# Reshaping a minibinder against a flavodoxin domain

The starting design was a 67-residue minibinder that laid a helix and a strand against its target, a flavodoxin domain-containing protein from a Caldilineaceae bacterium. Structures and binding effects alike were computed, and none was measured.

Target: MTNILIVYGSGEGQTAKVAWEIAETLTKHDAQVDLFQGTDVPPGLDLSGYDGVIIGASIHLGKYQPYMLDYARRHGQSLSEMPAAFFSVCLTAAGDSPEERAQVAEYLATWTQETGWEPALVGSFAGALRYTQYGFIKRFIMRGIAKKSTGDVDTSRDYEYTDWESVAEFATNFLMLVQARQEVTA

Starting binder: QRLRRSEAFALVRKALPERGFDPKDIKSIVVRARRDDDGSYVVVYVRVRLPDGDTETFVLKVPVPRQ

Here is the predicted structure of the unmutated complex.
């Protein structure tokens, strides 16, 4: 039995939806999955009890959530010594320009720098524009960003850019990596 | 037999909107195998954030399909 831990941060719920799809994909392939939002992880949860760990975080105003950086940093040695993957959710990943790809790469490099952990597998996923859930200031800022990227500026509605097939592929690729490691150590 | 776990998250996905929740409300999901007098089953513990900020846990039992 392969036991996977997923810990994710989410402000708008898109990262939660991504974490859900990953968990569902893994359980369809007979893994056991424990899923926690990063603010609800039991104190003293021991990562060594899992065969693999997936950490997910999203970009808000150009930065990953501090509590997810903190969590991964505190566990950086453990994450580096076991199969562990990272997935990133950000609006910039919805764009396809060289500038947007470079920005996404910079976010991922910053994650590795700040946590001290280089993940065995990385997924980068487009998020969503949830205009109908934003306060006035965030709506204005996000509309400006979207105008230069996706062009979706009608703030009376929401937009989702996530490639769900890519999310499922990330999950199955990670499971294969974990199971290959289990076979070597058996 | 192990296909029972594969149904746990699909049942939670179905149960969330029926209970007035969506994925953003989830705090944790824990899946465990259990056994009782009637056989084996999967139990799913779901913790959710309520509108007032409190936490509620609900429990789903996933039936074991006959083979």
């Amino acid at each position: 039995m392969t036991n996977i831990l997923i810990v994710y941060g989410s402000g708008e719920g898109q990262t939660a939806k991504v974490a859900w799809e990953i968990a569902e994909t893994l359980t369809k392939h007979d893994a056991q999955v424990d899923l926690f939002q990063g603010t609800d992880v039991p104190p003293g949860l021991d990562l060594s009890g899992y065969d693999g760990v997936i950490i997910g975080a999203s970009i808000h105003l150009g930065k990953y959530q501090p509590y997810m950086l903190d969590y991964a940093r505190r566990h950086g040695q453990s994450l580096s010594e076991m199969p562990a993957a990272f997935f990133s959710v950000c609006l910039t990943a919805a764009g396809d320009s060289p500038e947007e790809r470079a920005q996404v790469a910079e976010y991922l490099a910053t994650w590795t720098q700040e946590t001290g952990w280089e993940p065995a597998l990385v997924g980068s996923f487009a998020g969503a524009l949830r205009y109908t859930q934003y306060g006035f200031i965030k709506r204005f800022i996000m509309r400006g960003i979207a105008k230069k990227s996706t062009g979706d500026v009608d703030t009376s509605r929401d937009y989702e850019y996530t490639d769900w097939e890519s999310v499922a592929e990330f999950a199955t690729n990670f499971l294969m990596l974990v199971q290959a490691r289990q076979e070597v150590t058996a | 037999q192990r296909l029972r776990r594969s149904e746990a998250f699909a049942l939670v996905r179905k149960a969330l909107p029926e209970r007035g929740f969506d994925p953003k409300d989830i705090k944790s999901i824990v899946v465990r195998a259990r056994r009782d007098d009637d056989g084996s089953y999967v139990v799913v513990y779901v913790r959710v954030r309520l509108p007032d900020g409190d936490t509620e846990t609900f429990v789903l039992k996933v039936p074991v399909p006959r083979q």

The binder's first helix lay along the target helix carrying Trp20, Glu24 and Thr27. Its first strand ran beside a target strand, making backbone hydrogen bonds to Leu35 and Gln37, while its basic side chains reached target Asp34 and Asp40.

## Step 1: Arg5→His, Arg13→Lys, Arg32→Tyr

Binder Arg5 grazed target Met1 and Thr27. Arg13 rested on target Trp20 and formed salt bridges with Glu21 and Glu24, and Arg32 paired with target Asp34. With these replacements applied, predicted binding went down.

The variant could not be placed reliably. Tyrosine cannot form a salt bridge with Asp34, but any of the replacements might have been responsible.

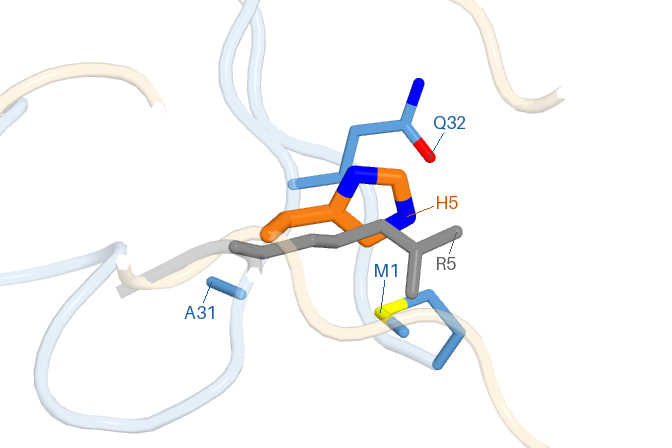
Arg5→His beside target Met1, Ala31 and Gln32, with the old side chain gray, the new one orange and target residues blue. Each close-up shows one of several predicted models, with close polar atoms joined by dashes; the description keeps to bonds found in a majority of the models.

## Step 2: Phe9→Asn, Leu16→His, Arg47→Tyr

Binder Phe9 lay against target Ala23, Glu24, Thr27, Val33 and Leu35. Leu16 touched target Trp20, and Arg47 paired with target Asp40. Carrying these replacements, the binder was greatly impaired in predicted binding.

Its position was uncertain. Putting polar groups at two nonpolar contacts, while also removing a charge, probably cost too much.

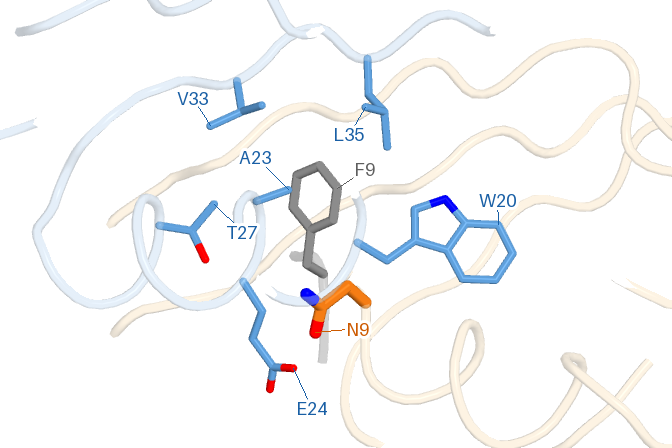
Phe9→Asn among target Trp20, Ala23, Glu24, Thr27, Val33 and Leu35.

## Step 3: Ser28→Arg, Val30→Ile

Both binder strand residues touched target Phe36, and Val30 also met Asp34. The computed outcome was a loss of binding.

No dependable arrangement emerged. Arginine may have been too bulky for serine's place, though it was not tested alone.

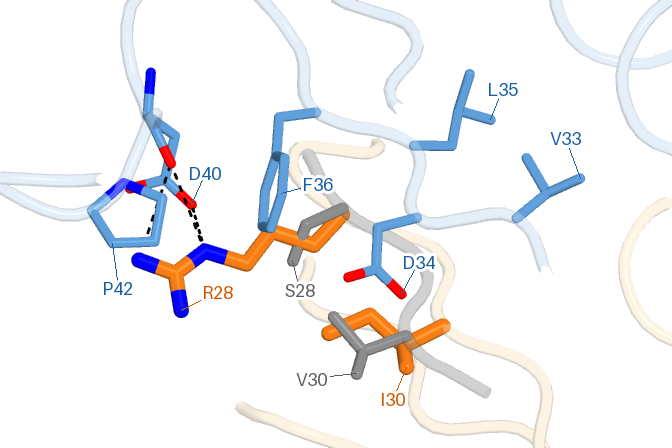
Ser28→Arg and Val30→Ile near target Asp34, Leu35, Phe36 and Asp40.

## Step 4: Phe9→Met, Arg13→Ala, Arg32→His

Binder Phe9 and Arg13 lay against the target helix, and Arg32 paired with target Asp34. Once these replacements were made, modelled recognition of the target deteriorated sharply.

The binder found no clear seat. Losing an aromatic ring and two positive charges that faced acids offered a plausible explanation.

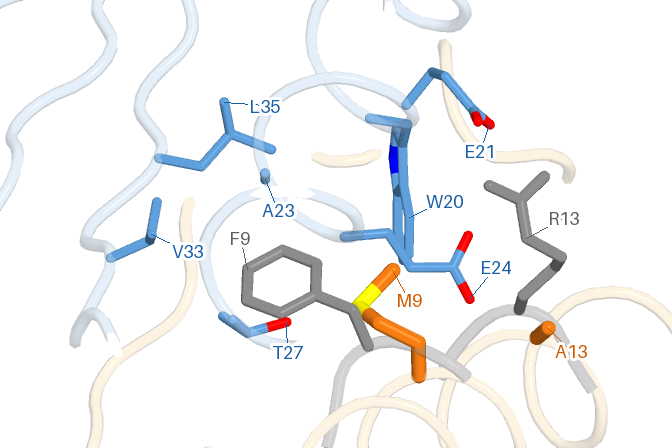
Phe9→Met and Arg13→Ala, laid onto the earlier design's pose, near target Trp20, Glu21, Glu24 and Thr27.

## Step 5: Phe9→Trp, Pro23→Ser, Arg47→Phe

Binder Phe9 sat by target Ala23 and Thr27, loop residue Pro23 leaned on target Lys17 and Trp20, and Arg47 paired with target Asp40. This variant was predicted to be less able to bind.

Its placement was unresolved. The larger ring, a looser loop or the missing charge could each have mattered.

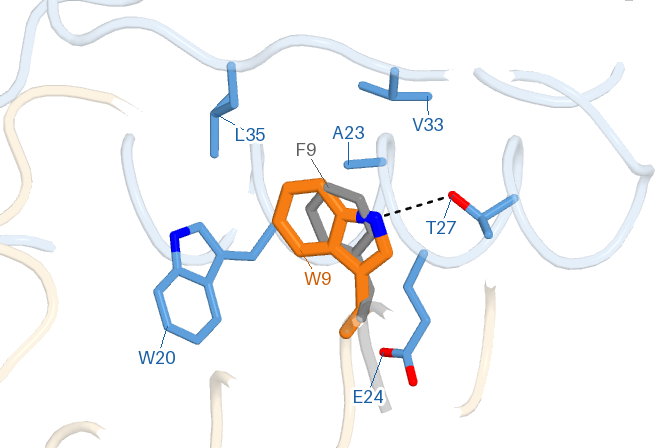
Phe9→Trp among target Trp20, Ala23, Glu24, Thr27, Val33 and Leu35.

## Step 6: Arg5→Phe

Binder Arg5, on the first helix, only brushed target Met1 and Thr27. With this replacement applied, predicted binding went up, and the variant became the best design so far.

Phe5 settled against target Met1 and Gln32. Binder Val31 gained a backbone hydrogen bond to target Asp34, while binder Ser6 drew away from target Lys28. Here the credit belonged to one replacement: a flat, nonpolar ring apparently covered this patch better than a flexible, charged chain.

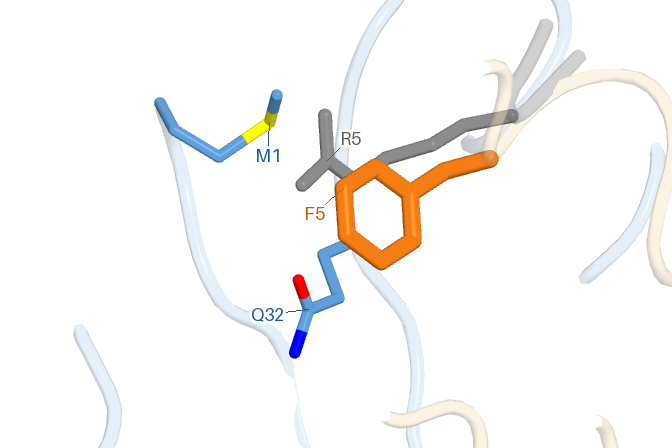
Arg5→Phe beside target Met1 and Gln32.

## Step 7: Val31→Met, Arg32→Lys

Binder Val31 made a backbone hydrogen bond to target Asp34, and Arg32 made a salt bridge with the same residue. Carrying both replacements, the binder was improved in predicted binding, and both were kept.

Met31 added a backbone hydrogen bond to target Gln32, and binder Phe5 now also reached target Thr27 and Ala31. Lys32 held no lasting contact, binder Arg47 lost its salt bridge to target Asp40, and binder Phe9 left target Val33. Better strand pairing and a snugger Phe5 may have outweighed those losses.

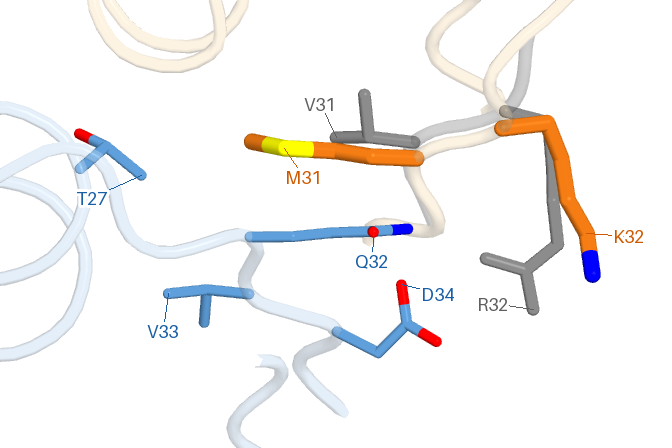
Val31→Met and Arg32→Lys near target Thr27, Gln32, Val33 and Asp34.

## Step 8: Phe9→Leu, Lys27→Pro, Arg47→Asn

Binder Phe9 now touched target Trp20, Ala23, Glu24 and Thr27. Lys27 paired its backbone with target Gln37 and its charge with Asp40, which binder Arg47 only skimmed. The computed outcome was a large loss of binding.

The complex was poorly defined. Proline lacks both a backbone NH and a charge, so it may have disrupted the strand pairing, compounding the loss of the Phe9 ring.

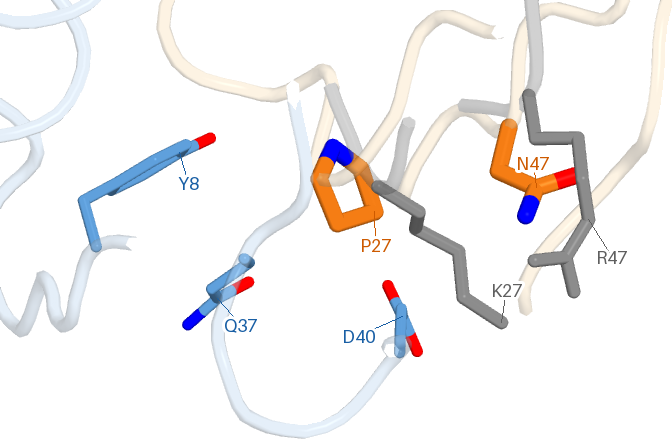
Lys27→Pro and Arg47→Asn near target Tyr8, Gln37 and Asp40.

## Step 9: Phe9→His, Ile29→Val, Arg49→Lys

Binder Phe9 and Ile29 both touched target Trp20, Ile29 also paired with the backbone of target Leu35, and Arg49 formed a salt bridge with target Asp40. Once these replacements were made, modelled recognition deteriorated severely.

His9 kept the same neighbours. Val29 held on to Leu35 but no longer reached Trp20, and binder Leu16 lost Trp20 too. Binder Lys49 and Lys27 made no salt bridge to Asp40, although Arg47 regained one. Thinner nonpolar cover around Trp20 was a likely contributor.

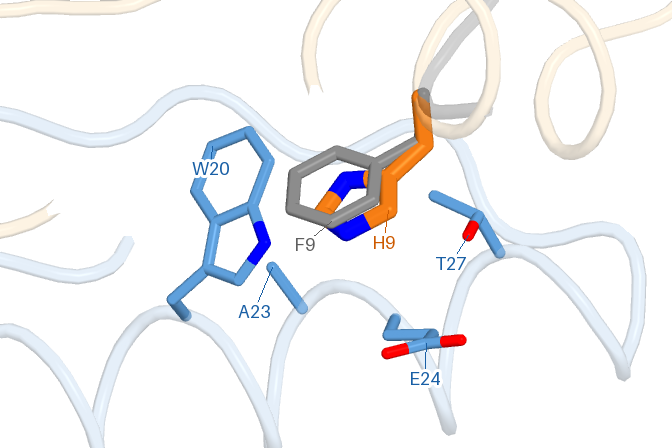
Phe9→His among target Trp20, Ala23, Glu24 and Thr27.

## Step 10: Arg13→Tyr, Ile29→Val, Met31→Gln

Binder Arg13 touched target Trp20 and paired with Glu24. Ile29 met target Trp20 and Leu35, and Met31 made backbone bonds to target Gln32 and Asp34. This variant was predicted to be much less able to bind.

It could not be positioned with confidence. Shortening Ile29 again accompanied a large drop, though the lost charge at position 13 was just as plausible a cause.

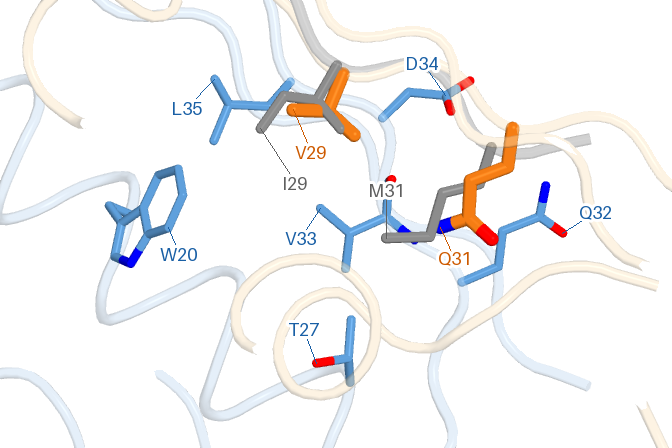
Ile29→Val and Met31→Gln, laid onto the earlier design's pose, near target Trp20, Gln32, Asp34 and Leu35.

## Step 11: Phe9→Val, Lys24→Arg, Lys27→Gln

Binder Phe9 lay along the target helix, loop residue Lys24 grazed target Glu12, Gly13 and Ala16, and Lys27 engaged target Gln37 and Asp40. With these replacements applied, predicted binding went down steeply.

Val9 kept target Trp20 and Glu24 but fell short of Ala23 and Thr27. Arg24 touched target Gly13 and Lys17, close to the like charge of Arg130. Gln27 kept the backbone bond without the salt bridge, while binder Arg47 regained target Asp40. Reduced packing and poorer charge matching probably added up.

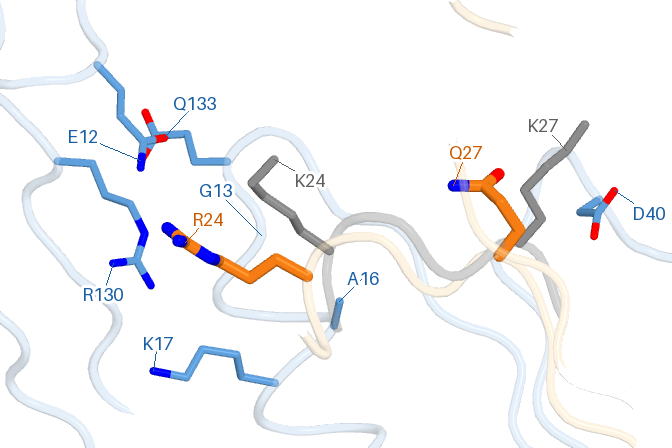
Lys27→Gln and Lys24→Arg near target Gly13, Lys17, Asp40 and Arg130.

## Step 12: Arg2→Lys, Lys27→Arg

Binder Arg2 formed a salt bridge with target Asp30, and Lys27 with target Asp40. Carrying these replacements, the binder was essentially unchanged in predicted binding, so neither was kept.

Lys2 let go of Asp30. Arg27 preserved the backbone bond and salt bridge and added a hydrogen bond to target Thr39, and binder Arg47 paired with Asp40 again. Gains and losses may have cancelled.

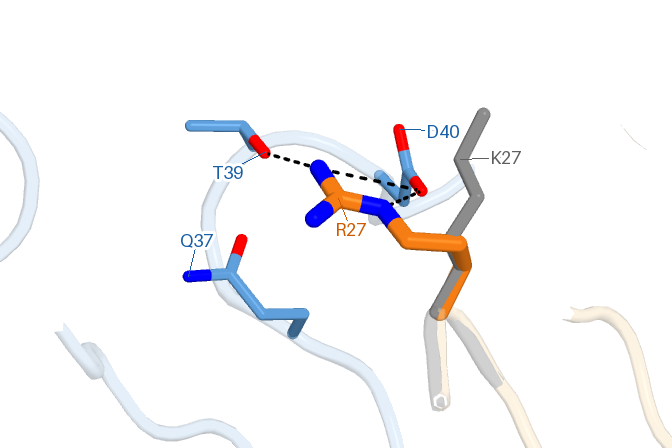
Lys27→Arg beside target Gln37, Thr39 and Asp40.

## Step 13: Phe5→Leu, Arg13→Lys

Binder Phe5 covered target Met1, Thr27, Ala31 and Gln32, while Arg13 met target Trp20 and Glu24. The computed outcome was a loss of binding.

Leu5 no longer reached Met1 or Ala31, whereas Lys13 kept Trp20 and the Glu24 salt bridge. Binder Ser6 and Met31 picked up contacts, evidently without compensating. The smaller side chain at position 5 seemed the likelier cause.

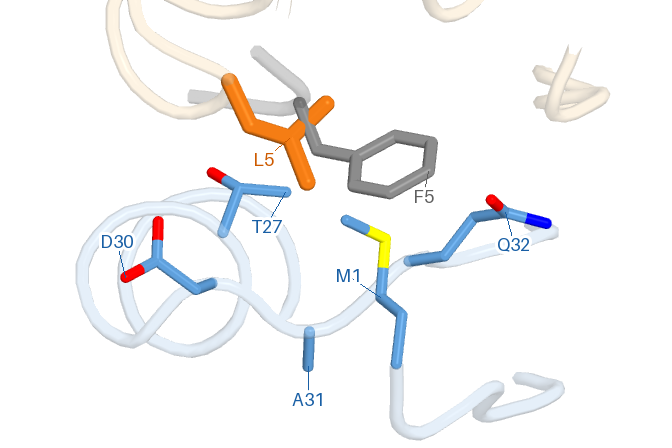
Phe5→Leu among target Met1, Thr27, Asp30, Ala31 and Gln32.

## Step 14: Leu3→Pro, Ser6→Gly, Lys32→Arg

Binder Leu3 and Lys32 had no persistent target contact, and Ser6 only brushed target Thr27 and Lys28. Once these replacements were made, modelled recognition improved, and all were carried forward.

Pro3 grazed target Asp30, Gly6 made a backbone hydrogen bond with target Thr27, and Arg32 restored the salt bridge to target Asp34. Binder Met31 also came against Thr27. Having no side chain, glycine may have let the helix approach more closely, but its share could not be separated from the others.

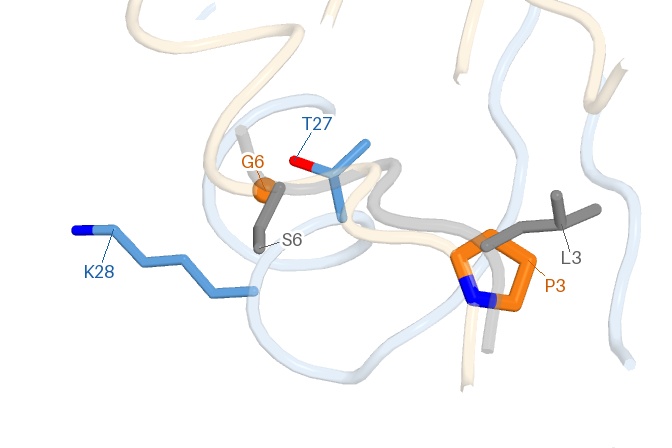
Ser6→Gly and Leu3→Pro with target Thr27 and Lys28.

## Step 15: Arg4→Pro, Arg13→Lys, Ala15→Phe

Binder Arg4 and Ala15 made no sustained target contact, while Arg13 touched target Trp20 and paired with Glu21 and Glu24. This variant was predicted to be better able to bind, and it became the best design so far.

Pro4 and Phe15 also stayed off the target. Lys13 kept Trp20 and Glu24 but lost Glu21, and binder Arg2 lay closer against target Asp30. The contacts did not explain the gain, though lysine was evidently acceptable at position 13.

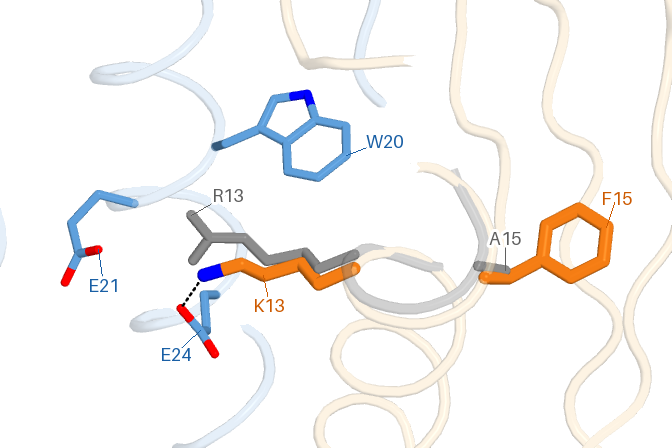
Arg13→Lys and Ala15→Phe with target Trp20, Glu21 and Glu24.

## Step 16: Lys13→Tyr, Pro23→Asp, Ala33→Thr

Binder Lys13 met target Trp20 and Glu24, Pro23 rested on target Ala16, Lys17 and Trp20, and Ala33 skimmed target Gln32. With these replacements applied, predicted binding went down heavily.

No trustworthy complex emerged. Tyrosine removed the charge facing Glu24 and aspartate put a charge beside Trp20, either of which could have hurt.

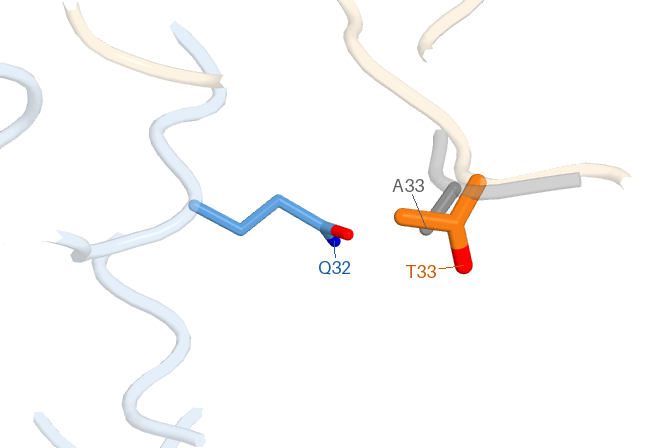
Ala33→Thr, laid onto the earlier design's pose, beside target Gln32.

## Step 17: Arg2→His, Lys24→Glu, Val30→Ile

Binder Arg2 paired with target Asp30, Lys24 grazed target Glu12, Gly13 and Ala16, and Val30 touched target Asp34 and Phe36. Carrying these replacements, the binder was about unchanged in predicted binding, and they were set aside.

His2 touched Asp30 without a salt bridge, Glu24 touched Gly13, and Ile30 kept valine's partners. These positions seemed tolerant, which pointed to Ser28→Arg as the likelier problem in step 3.

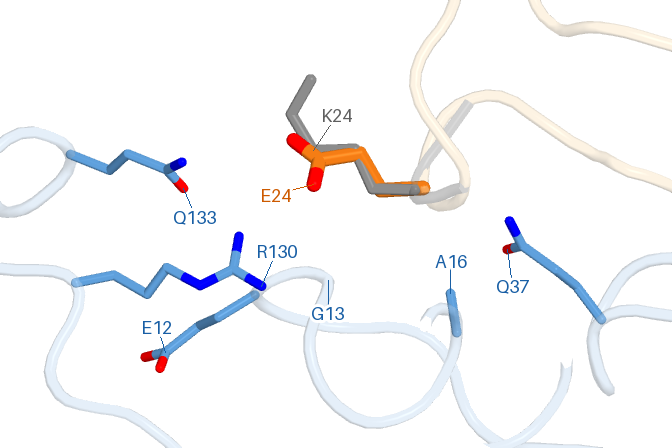
Lys24→Glu near target Glu12, Gly13, Ala16 and Arg130.

## The final design and what this target wants

The best design overall came from step 15 and was predicted to bind far better than the start, with a confidently modelled interface. It carried Leu3→Pro, Arg4→Pro, Arg5→Phe, Ser6→Gly, Arg13→Lys, Ala15→Phe and Val31→Met, with Arg32 restored.

Final binder: QRPPFGEAFALVKKFLPERGFDPKDIKSIVMRARRDDDGSYVVVYVRVRLPDGDTETFVLKVPVPRQ

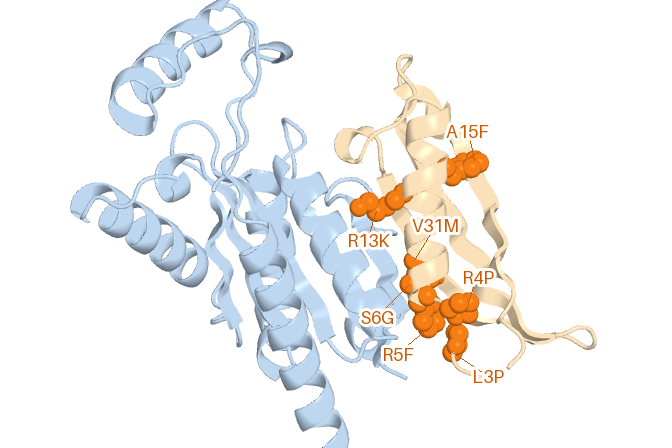
The final complex, with the target pale blue, the binder pale orange and side chains differing from the start as orange spheres.

The predictions favored nonpolar cover for target Trp20, supplied by binder Phe9, Leu16, Pro23, Ile26 and Ile29. They also favored an aromatic ring at binder position 5, over target Met1, Thr27, Ala31 and Gln32, the only gain traced to a single replacement. Beside it, binder Gly6 and Met31 fitted against target Thr27.

The preferred designs kept binder Lys27, Ile29 and Met31 paired with the target's strand, and met its acids with positive charges: lysine or arginine at 13 for Glu24, Lys27 and Arg49 for Asp40, and Arg32 for Asp34. Binder positions 2, 24 and 30 appeared more forgiving.

The predictions argued against replacing binder Phe9 or Pro23, shrinking Phe5 or Ile29, enlarging Ser28, or removing the charge at 13 or 27, especially with a proline in the paired strand. Each of those warnings came from combined replacements, so none was established alone.